Target, a MerR family transcriptional regulator from Rhodococcus (possibly a single domain): MRIGSLADAAGTTPRTVRHYHRLGLLGEPRRLSNGYREYTIDDVVRLMRIRWLADAGMPLGAIAAALDRSAPDGERRGRPI

Starting nanobody: QVQLQESGGGLVQAGGSLRLSCAASGSISRFYMLDWDRQAPGKQRELVATILRSGTTVYADSVKGRFTISRDNAKNTVYLQMNSLKPEDTAVYYCNAFRLSSGLELLDYWGQGTQVTVSS

Modelled complex:
Amino acid sequence: MRIGSLADAAGTTPRTVRHYHRLGLLGEPRRLSNGYREYTIDDVVRLMRIRWLADAGMPLGAIAAALDRSAPDGERRGRPI
Amino acid sequence: QVQLQESGGGLVQAGGSLRLSCAASGSISRFYMLDWDRQAPGKQRELVATILRSGTTVYADSVKGRFTISRDNAKNTVYLQMNSLKPEDTAVYYCNAFRLSSGLELLDYWGQGTQVTVSS
């Protein structure tokens, strides 16, 4: 999906999405052969999570670390890997 | 602590339907986001569908139009209705939930998984 569709799905604007890219909160998406950004369901969900944590009062500098730590430790159950 | 338990998996013929359930041991109304993921043997886990507390749903392109995520907060249960099943839908399906603690700590919970096998 394109940046406009991503922003609409998450209830935000393309300017906010670009701001999060500049801050490193969103990873750079794959590019199509024509150079356009390709966003997926994973990007929508990450954007929704960023907005949720920011609205709850988490500093933007802490949000990326919190989301990237989501792969971790022994309190989670039954993940095959 | 909230525990998640998936059920409703099994063996089904291609073109068939299954409904997965994810029962929570506590209130799901506190969770911002509830997800279904799947992992096929030798493949990376992939996000299949998500439902927000608001009721907004998002689907992977591979399942859009065939799968429907829903929630019943009164029963503390999340559902995945899977129609028009294909052999490539064969995977272990996991439910996942996210909330924020009072200390602004992100908490995520995973179920043990339920096997779905689609035969041709």

The nanobody starts against a helical surface, where target Ile41, Val45, Met48, Trp52 and Leu53 offer nonpolar side chains around the charged Arg49. Residues are numbered sequentially along each chain, not by an antibody scheme, and all mutations are in the binder. Every structure and effect here is computed, so treat each as plausible but untested. Each step is compared with the baseline, the best design so far.

## Step 1: Three loops

Binder Tyr32 rests on target Met48 and Trp52, while binder Thr56 grazes target Met48 and binder Leu104 grazes target residues 56 to 58. What does Y32G/T56S/L104Y do?

Result: Predicted affinity is lower. No reliable binding pose emerges, so the cause is unclear.

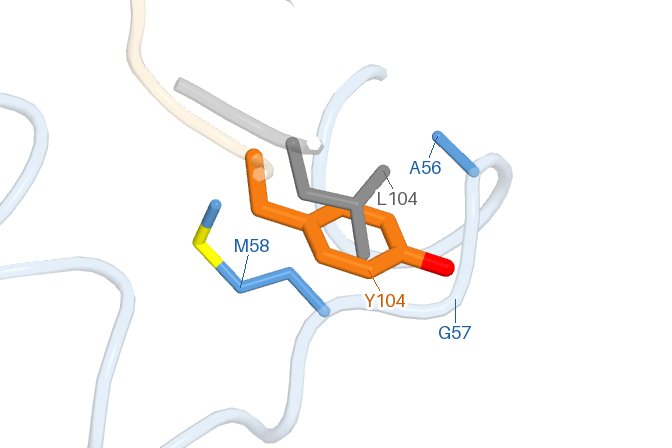
L104Y near target Ala56, Gly57 and Met58, with the old side chain gray, the new one orange and target residues blue. Dashes in these pictures mark polar contacts in a single prediction; the text goes by what most predictions agree on, which may be fewer bonds.

## Step 2: Positions 32 and 53

Binder Arg53 has no lasting target contact. How does Y32G/R53K fare, given Tyr32's contacts with target Met48 and Trp52?

Result: The pair is predicted to be neutral. Gly32 only brushes those residues, Lys53 stays free, and the pose shifts, parting binder Val58 from target Met48. The contacts do not explain why this costs nothing.

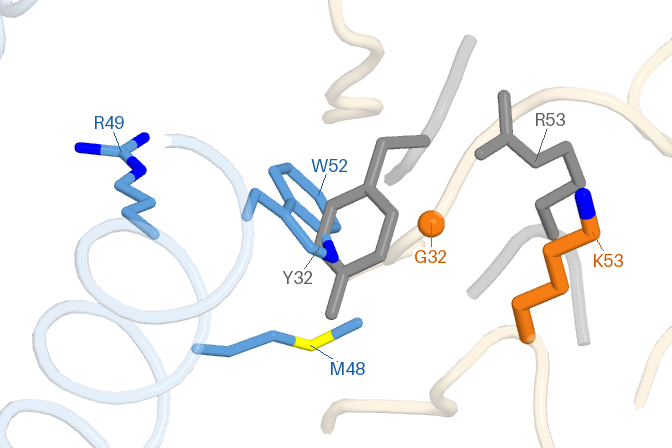
Y32G/R53K with target Met48, Arg49 and Trp52.

## Step 3: Two CDR3 positions

Binder Arg99 skims target Trp52, and binder Tyr109 makes no steady contact. What follows from R99T/Y109W?

Result: Computed binding holds level. Both positions stay peripheral, which probably explains the tolerance, while binder Leu106 trades target Trp52 for Ala66.

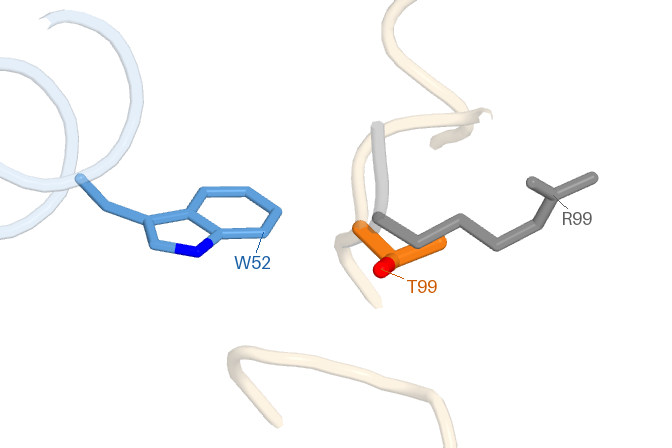
R99T beside target Trp52.

## Step 4: Around target Met48 and Arg49

Binder Met33 lies against target Val45, Met48 and Arg49. Binder Leu52 also meets Met48, and binder Asn96 grazes Arg49. How does M33Y/L52F/N96D fare?

Result: Predicted affinity decreases sharply, and the pose becomes uncertain. Two rigid rings may crowd the helix, though no mutation is isolated.

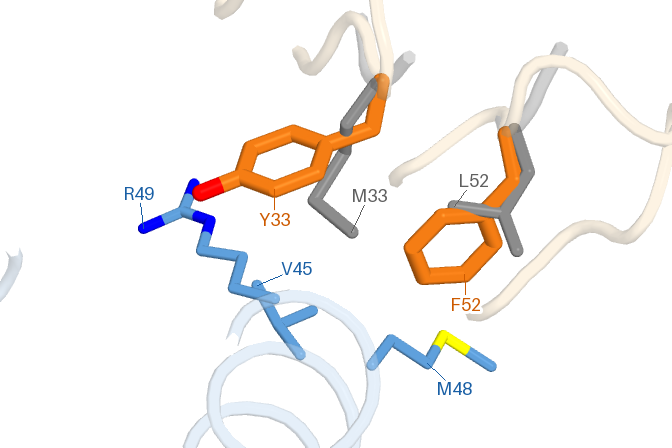
M33Y/L52F laid onto the earlier pose, with target Val45, Met48 and Arg49.

## Step 5: Two aromatic residues

Binder Tyr59 lightly touches target Ile41, and binder Phe98 leans on target Arg49. What does Y59F/F98Q do?

Result: It is predicted to be beneficial and becomes the baseline. Phe59 remains marginal, whereas Gln98 hydrogen-bonds to Arg49 and contacts target Trp52. An amide can accept a hydrogen bond from arginine, making Gln98 the likelier contributor, though it is not tested alone.

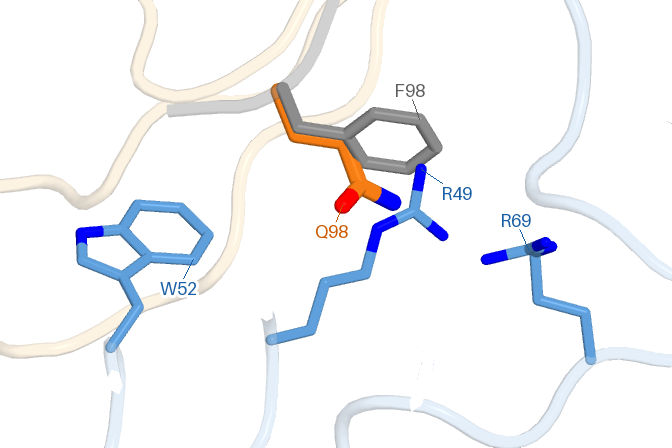
F98Q with target Arg49, Trp52 and Arg69.

## Step 6: Position 108

Binder Asp108 has no steady partner on the target. Does D108S matter?

Result: Predicted affinity is about the same. Binder Ser108 grazes target Ser70 and binder Leu106 settles against it, while binder Tyr32 loses a hydrogen bond to the target Met48 backbone. These small changes may cancel.

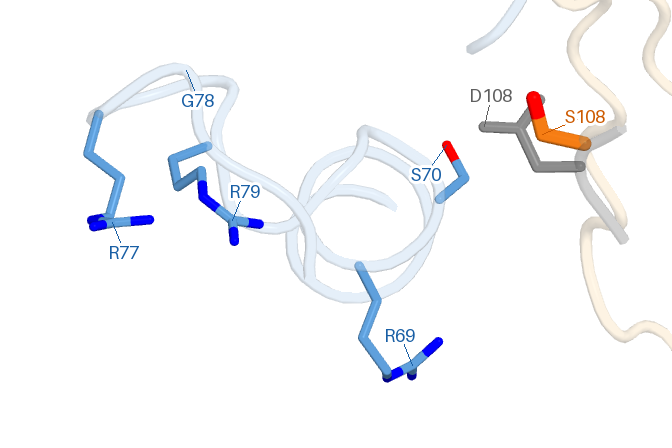
D108S near target Arg69, Ser70 and Arg77 to Arg79.

## Step 7: Position 32

In the baseline, binder Tyr32 makes that backbone hydrogen bond and lies against target Trp52. What happens with Y32G alone?

Result: Computed binding goes down. Glycine keeps only a faint contact with Trp52, suggesting that the ring and hydroxyl are useful in this pose.

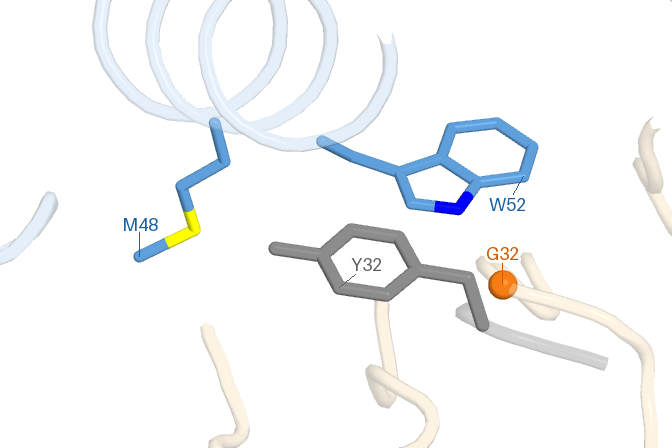
Y32G with target Met48 and Trp52.

## Step 8: Along the helix

Binder Thr50 contacts target Val45, binder Val58 meets target Ile41, Val44 and Met48, and binder Gln98 bonds to target Arg49. What about T50W/V58M/Q98D?

Result: The trio is predicted to be strongly deleterious, with no dependable pose. Aspartate could in principle pair with arginine, but the larger residues at 50 and 58 may not fit.

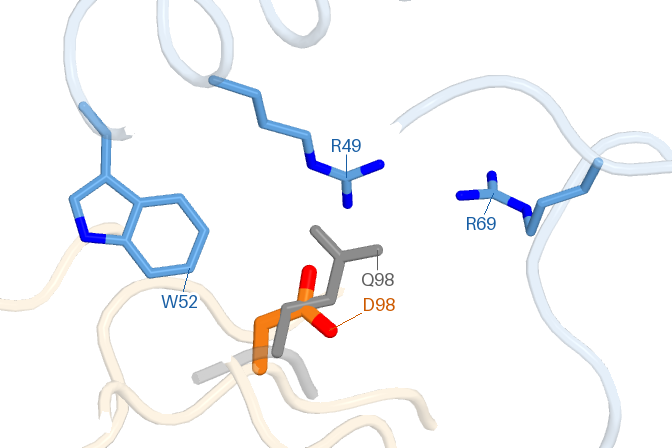
Q98D laid onto the earlier pose, with target Arg49, Trp52 and Arg69.

## Step 9: Two threonines

Binder Thr50 sits on target Val45, and binder Thr56 just reaches target Met48. What does T50V/T56I change?

Result: The predicted effect is neutral. Val50 keeps its partner, Ile56 brushes target Ala9 and Met48, and binder Tyr32 gains packing against Met48. The added contact is apparently too light to matter.

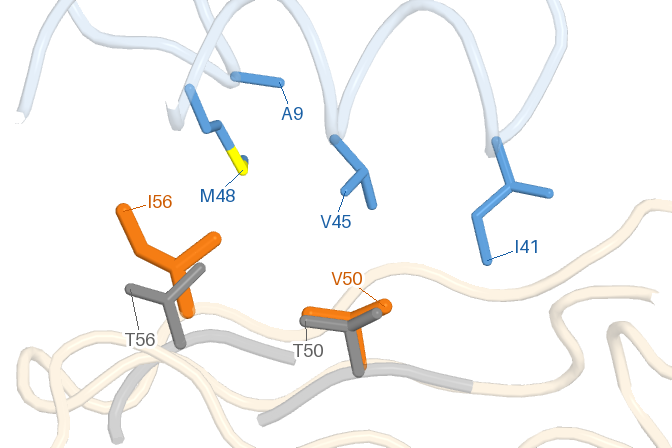
T50V/T56I with target Ala9, Ile41, Val45 and Met48.

## Step 10: Position 99

Binder Arg99 still only skims target Trp52. What is the effect of R99G?

Result: Predicted affinity stays level, although binder Gln98 loses its packing against Trp52. Glycine keeps a slight contact, so the arginine side chain seems dispensable.

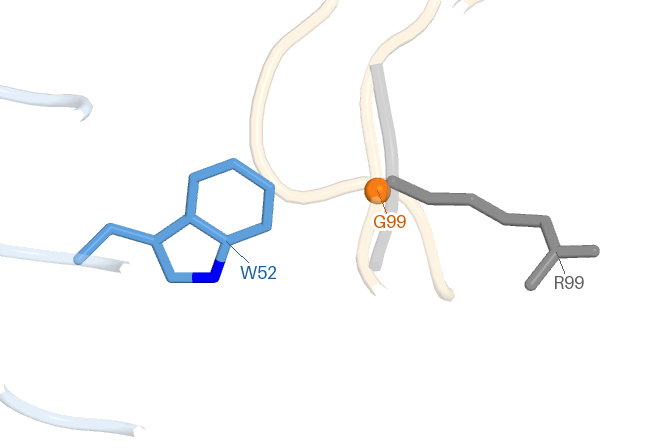
R99G beside target Trp52.

## Step 11: Positions 32, 58 and 96

Binder Tyr32 engages target Met48 and Trp52, binder Val58 covers target Ile41, Val44 and Met48, and binder Asn96 now hydrogen-bonds to target Arg77. How does Y32I/V58W/N96M fare?

Result: It is expected to reduce affinity greatly, and no trustworthy pose is found. Losing two hydrogen-bonding side chains or forcing tryptophan into a valine's space could be responsible.

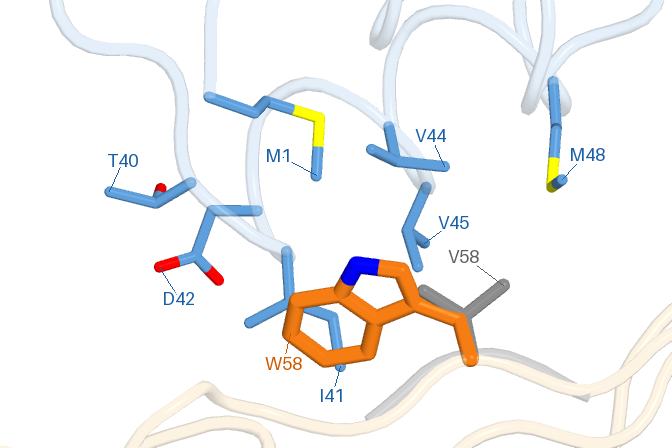
V58W laid onto the earlier pose, with target Met1, Ile41, Val44, Val45 and Met48.

## Step 12: Position 50

Binder Thr50 rests against target Val45. What does T50V do alone?

Result: Computed binding is essentially unchanged. Val50 meets target Ile41 instead, and binder Tyr32 gains packing against target Met48. Valine has nearly threonine's shape, which may make the exchange easy.

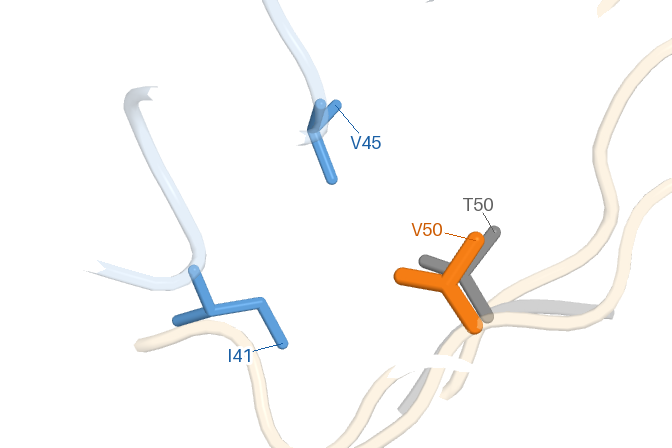
T50V with target Ile41 and Val45.

## Step 13: Three familiar mutations

Binder Tyr32 holds target Met48 and Trp52, binder Thr56 grazes Met48, and binder Asp108 is unpartnered. What happens with Y32G/T56I/D108S?

Result: Predicted affinity increases, and this becomes the baseline. The pose shifts. Gly32 only brushes Trp52, Ser108 stays free, and Ile56 rests on target Ala9. Binder Met33 moves from target Arg49 to Trp52, and binder Thr50 from target Val45 to Ile41. Binder Asp35 loses its salt bridge to Arg49, while binder Arg45 gains a hydrogen bond to the target Gly78 backbone.

None of these mutations brought a gain in earlier steps, so the benefit probably comes from their combination and the new seating.

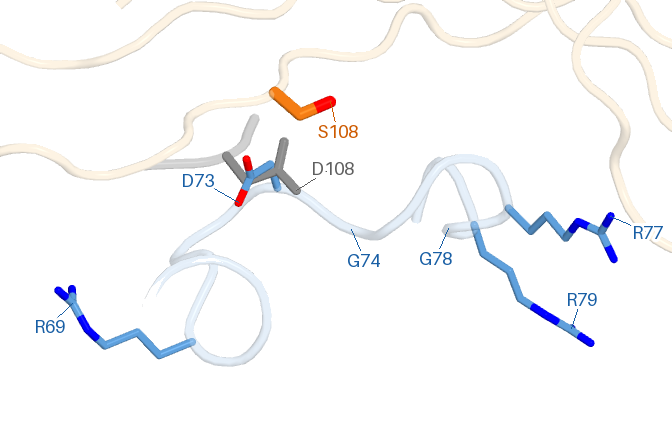
D108S near target Arg69, Asp73 and Arg77 to Arg79.

## Step 14: Either side of target Trp52

Binder Gly32 is in faint contact with target Trp52, and binder Leu100 lies on target Trp52 and Leu53. What does G32V/L100Y do?

Result: Computed binding goes down steeply, leaving the pose unresolved. Both mutations add bulk near Trp52, where room may be limited.

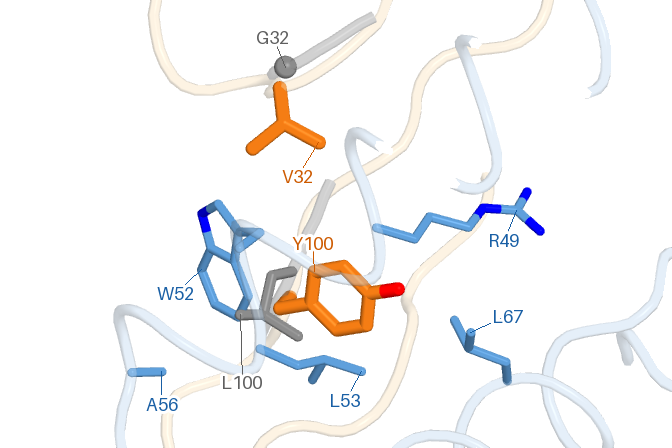
G32V/L100Y with target Arg49, Trp52, Leu53, Ala56 and Leu67.

## Step 15: Positions 33, 50 and 56

Binder Met33 spans target Val45, Met48 and Trp52, binder Thr50 touches target Ile41, and binder Ile56 meets target Ala9. How does M33Q/T50V/I56R fare?

Result: Predicted affinity is lower, even though Arg56 forms a salt bridge and a backbone hydrogen bond with target Asp8. Val50 keeps Ile41, but Gln33 lacks the Met48 contact, binder Leu106 leaves target Leu53, and the bond to target Gly78 disappears. Lost nonpolar packing may outweigh the new charge pair.

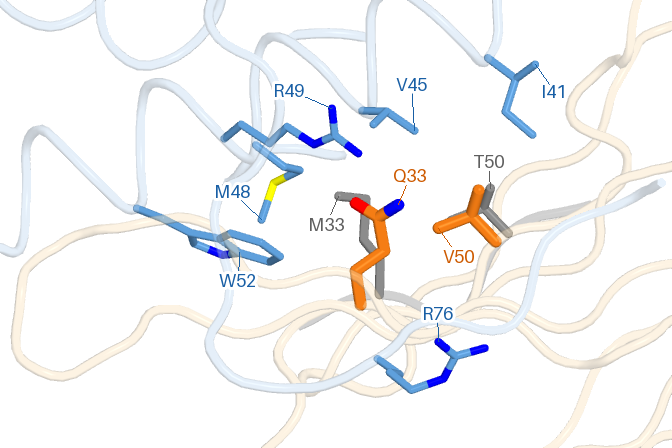
M33Q/T50V with target Ile41, Val45, Met48, Arg49 and Trp52.

## Step 16: Three reversions

Binder Ile56 contacts target Ala9, binder Phe59 grazes target Ile41, and binder Gln98 rests on target Trp52. What follows from I56T/F59Y/Q98F?

Result: Predicted affinity is much lower. Thr56 leaves Ala9, Tyr59 stays marginal, and Phe98 meets target Trp52 and Ser70. The pose shifts and binder Asp35 regains its salt bridge to target Arg49, which evidently does not compensate.

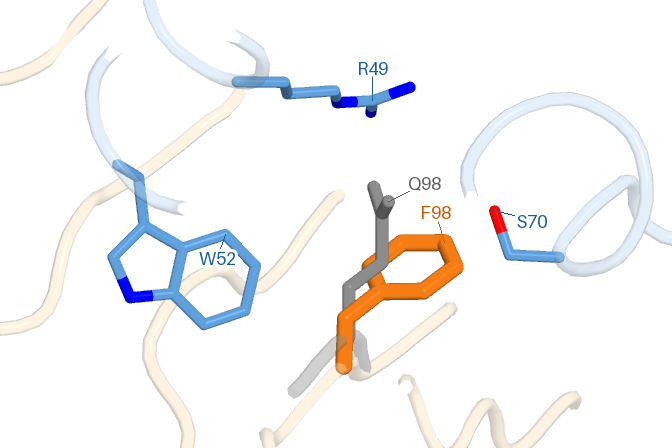
Q98F with target Arg49, Trp52 and Ser70, the old binder laid onto the new pose.

## Step 17: Positions 33, 106 and 107

Binder Met33 covers target Val45, Met48 and Trp52. Binder Leu106 nestles among target Arg49, Trp52, Leu53 and Leu67, and binder Leu107 touches target Pro72. What about M33V/L106W/L107Y?

Result: The set is predicted to be highly deleterious, and the binder has no clear placement. Valine may be too short, or the rings too large.

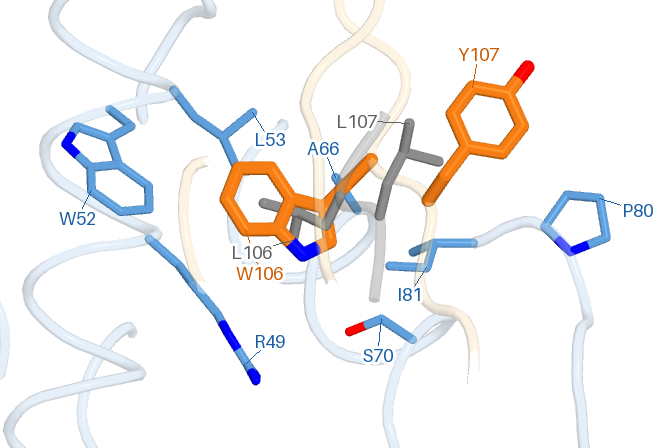
L106W/L107Y with target Arg49, Trp52, Leu53, Ala66 and Ser70.

## Step 18: Position 50 revisited

In the current baseline, binder Thr50 lies against target Ile41. What does T50V do here?

Result: It is expected to enhance affinity and becomes the baseline. Val50 keeps the same partner. A methyl may suit isoleucine better than a hydroxyl does, but the same swap was neutral in step 12, and the contacts do not explain the difference.

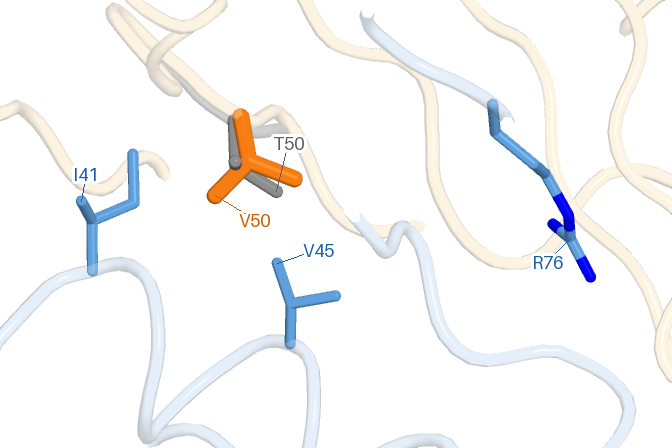
T50V with target Ile41, Val45 and Arg76.

## Step 19: Positions 56 and 98

Binder Ile56 sits on target Ala9, and binder Gln98 hydrogen-bonds to target Arg49 while touching Trp52. What does I56T/Q98F do?

Result: Predicted affinity decreases markedly. Thr56 only grazes target Met48, Phe98 touches both of its predecessor's partners without the hydrogen bond, and a shift in pose takes binder Met33 off Trp52. Since Phe59 is retained here, position 56, position 98 or both probably explain the loss in step 16 too.

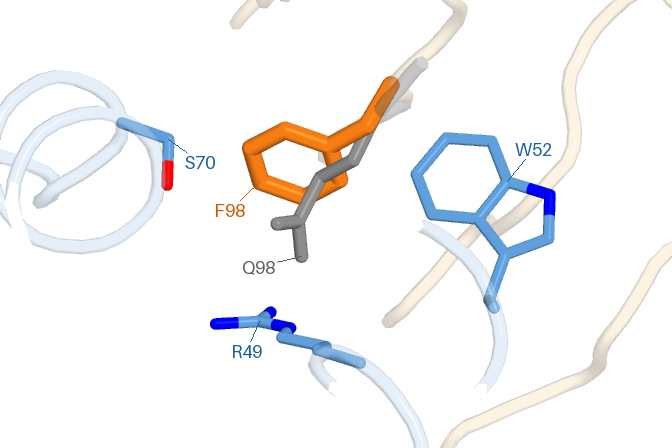
Q98F with target Arg49, Trp52 and Ser70, the old binder laid onto the new pose.

## The design and its target

The best design comes from step 18 and carries Y32G/T50V/T56I/Y59F/F98Q/D108S. Its predicted affinity is far higher than the starting nanobody's, and its interface is modelled with confidence.

Final sequence: QVQLQESGGGLVQAGGSLRLSCAASGSISRFGMLDWDRQAPGKQRELVAVILRSGITVFADSVKGRFTISRDNAKNTVYLQMNSLKPEDTAVYYCNAQRLSSGLELLSYWGQGTQVTVSS

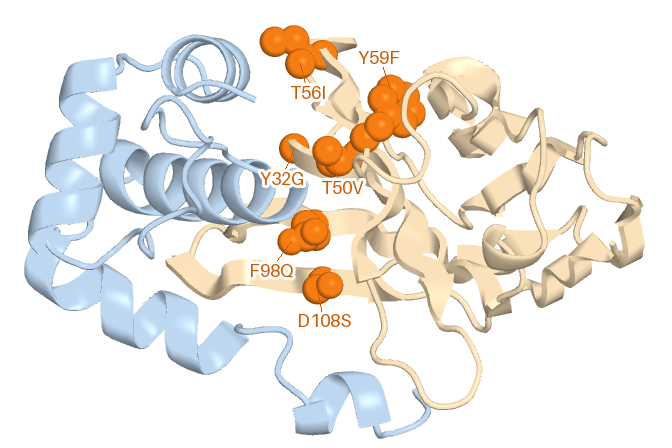
The final complex, with the target pale blue, the binder pale orange and side chains that differ from the start as orange spheres.

The predictions favor medium-sized nonpolar side chains along the target helix. Binder Leu47, Val50 and Val58 surround target Ile41, binder Met33 and Leu52 cover target Met48, and binder Leu100 and Leu106 meet target Trp52 and Leu53. They also favor the pairing of binder Ile56, against target Ala9, with binder Gln98, whose amide bonds to target Arg49. Glycine at binder position 32 is favored only in combination, and binder positions 99 and 109 appear tolerant.

The predictions discourage large rings at binder positions 33, 50, 52, 58, 100 and 106, although each was tried only alongside other mutations. They also argue against giving up nonpolar packing for a salt bridge to target Asp8 or Arg49.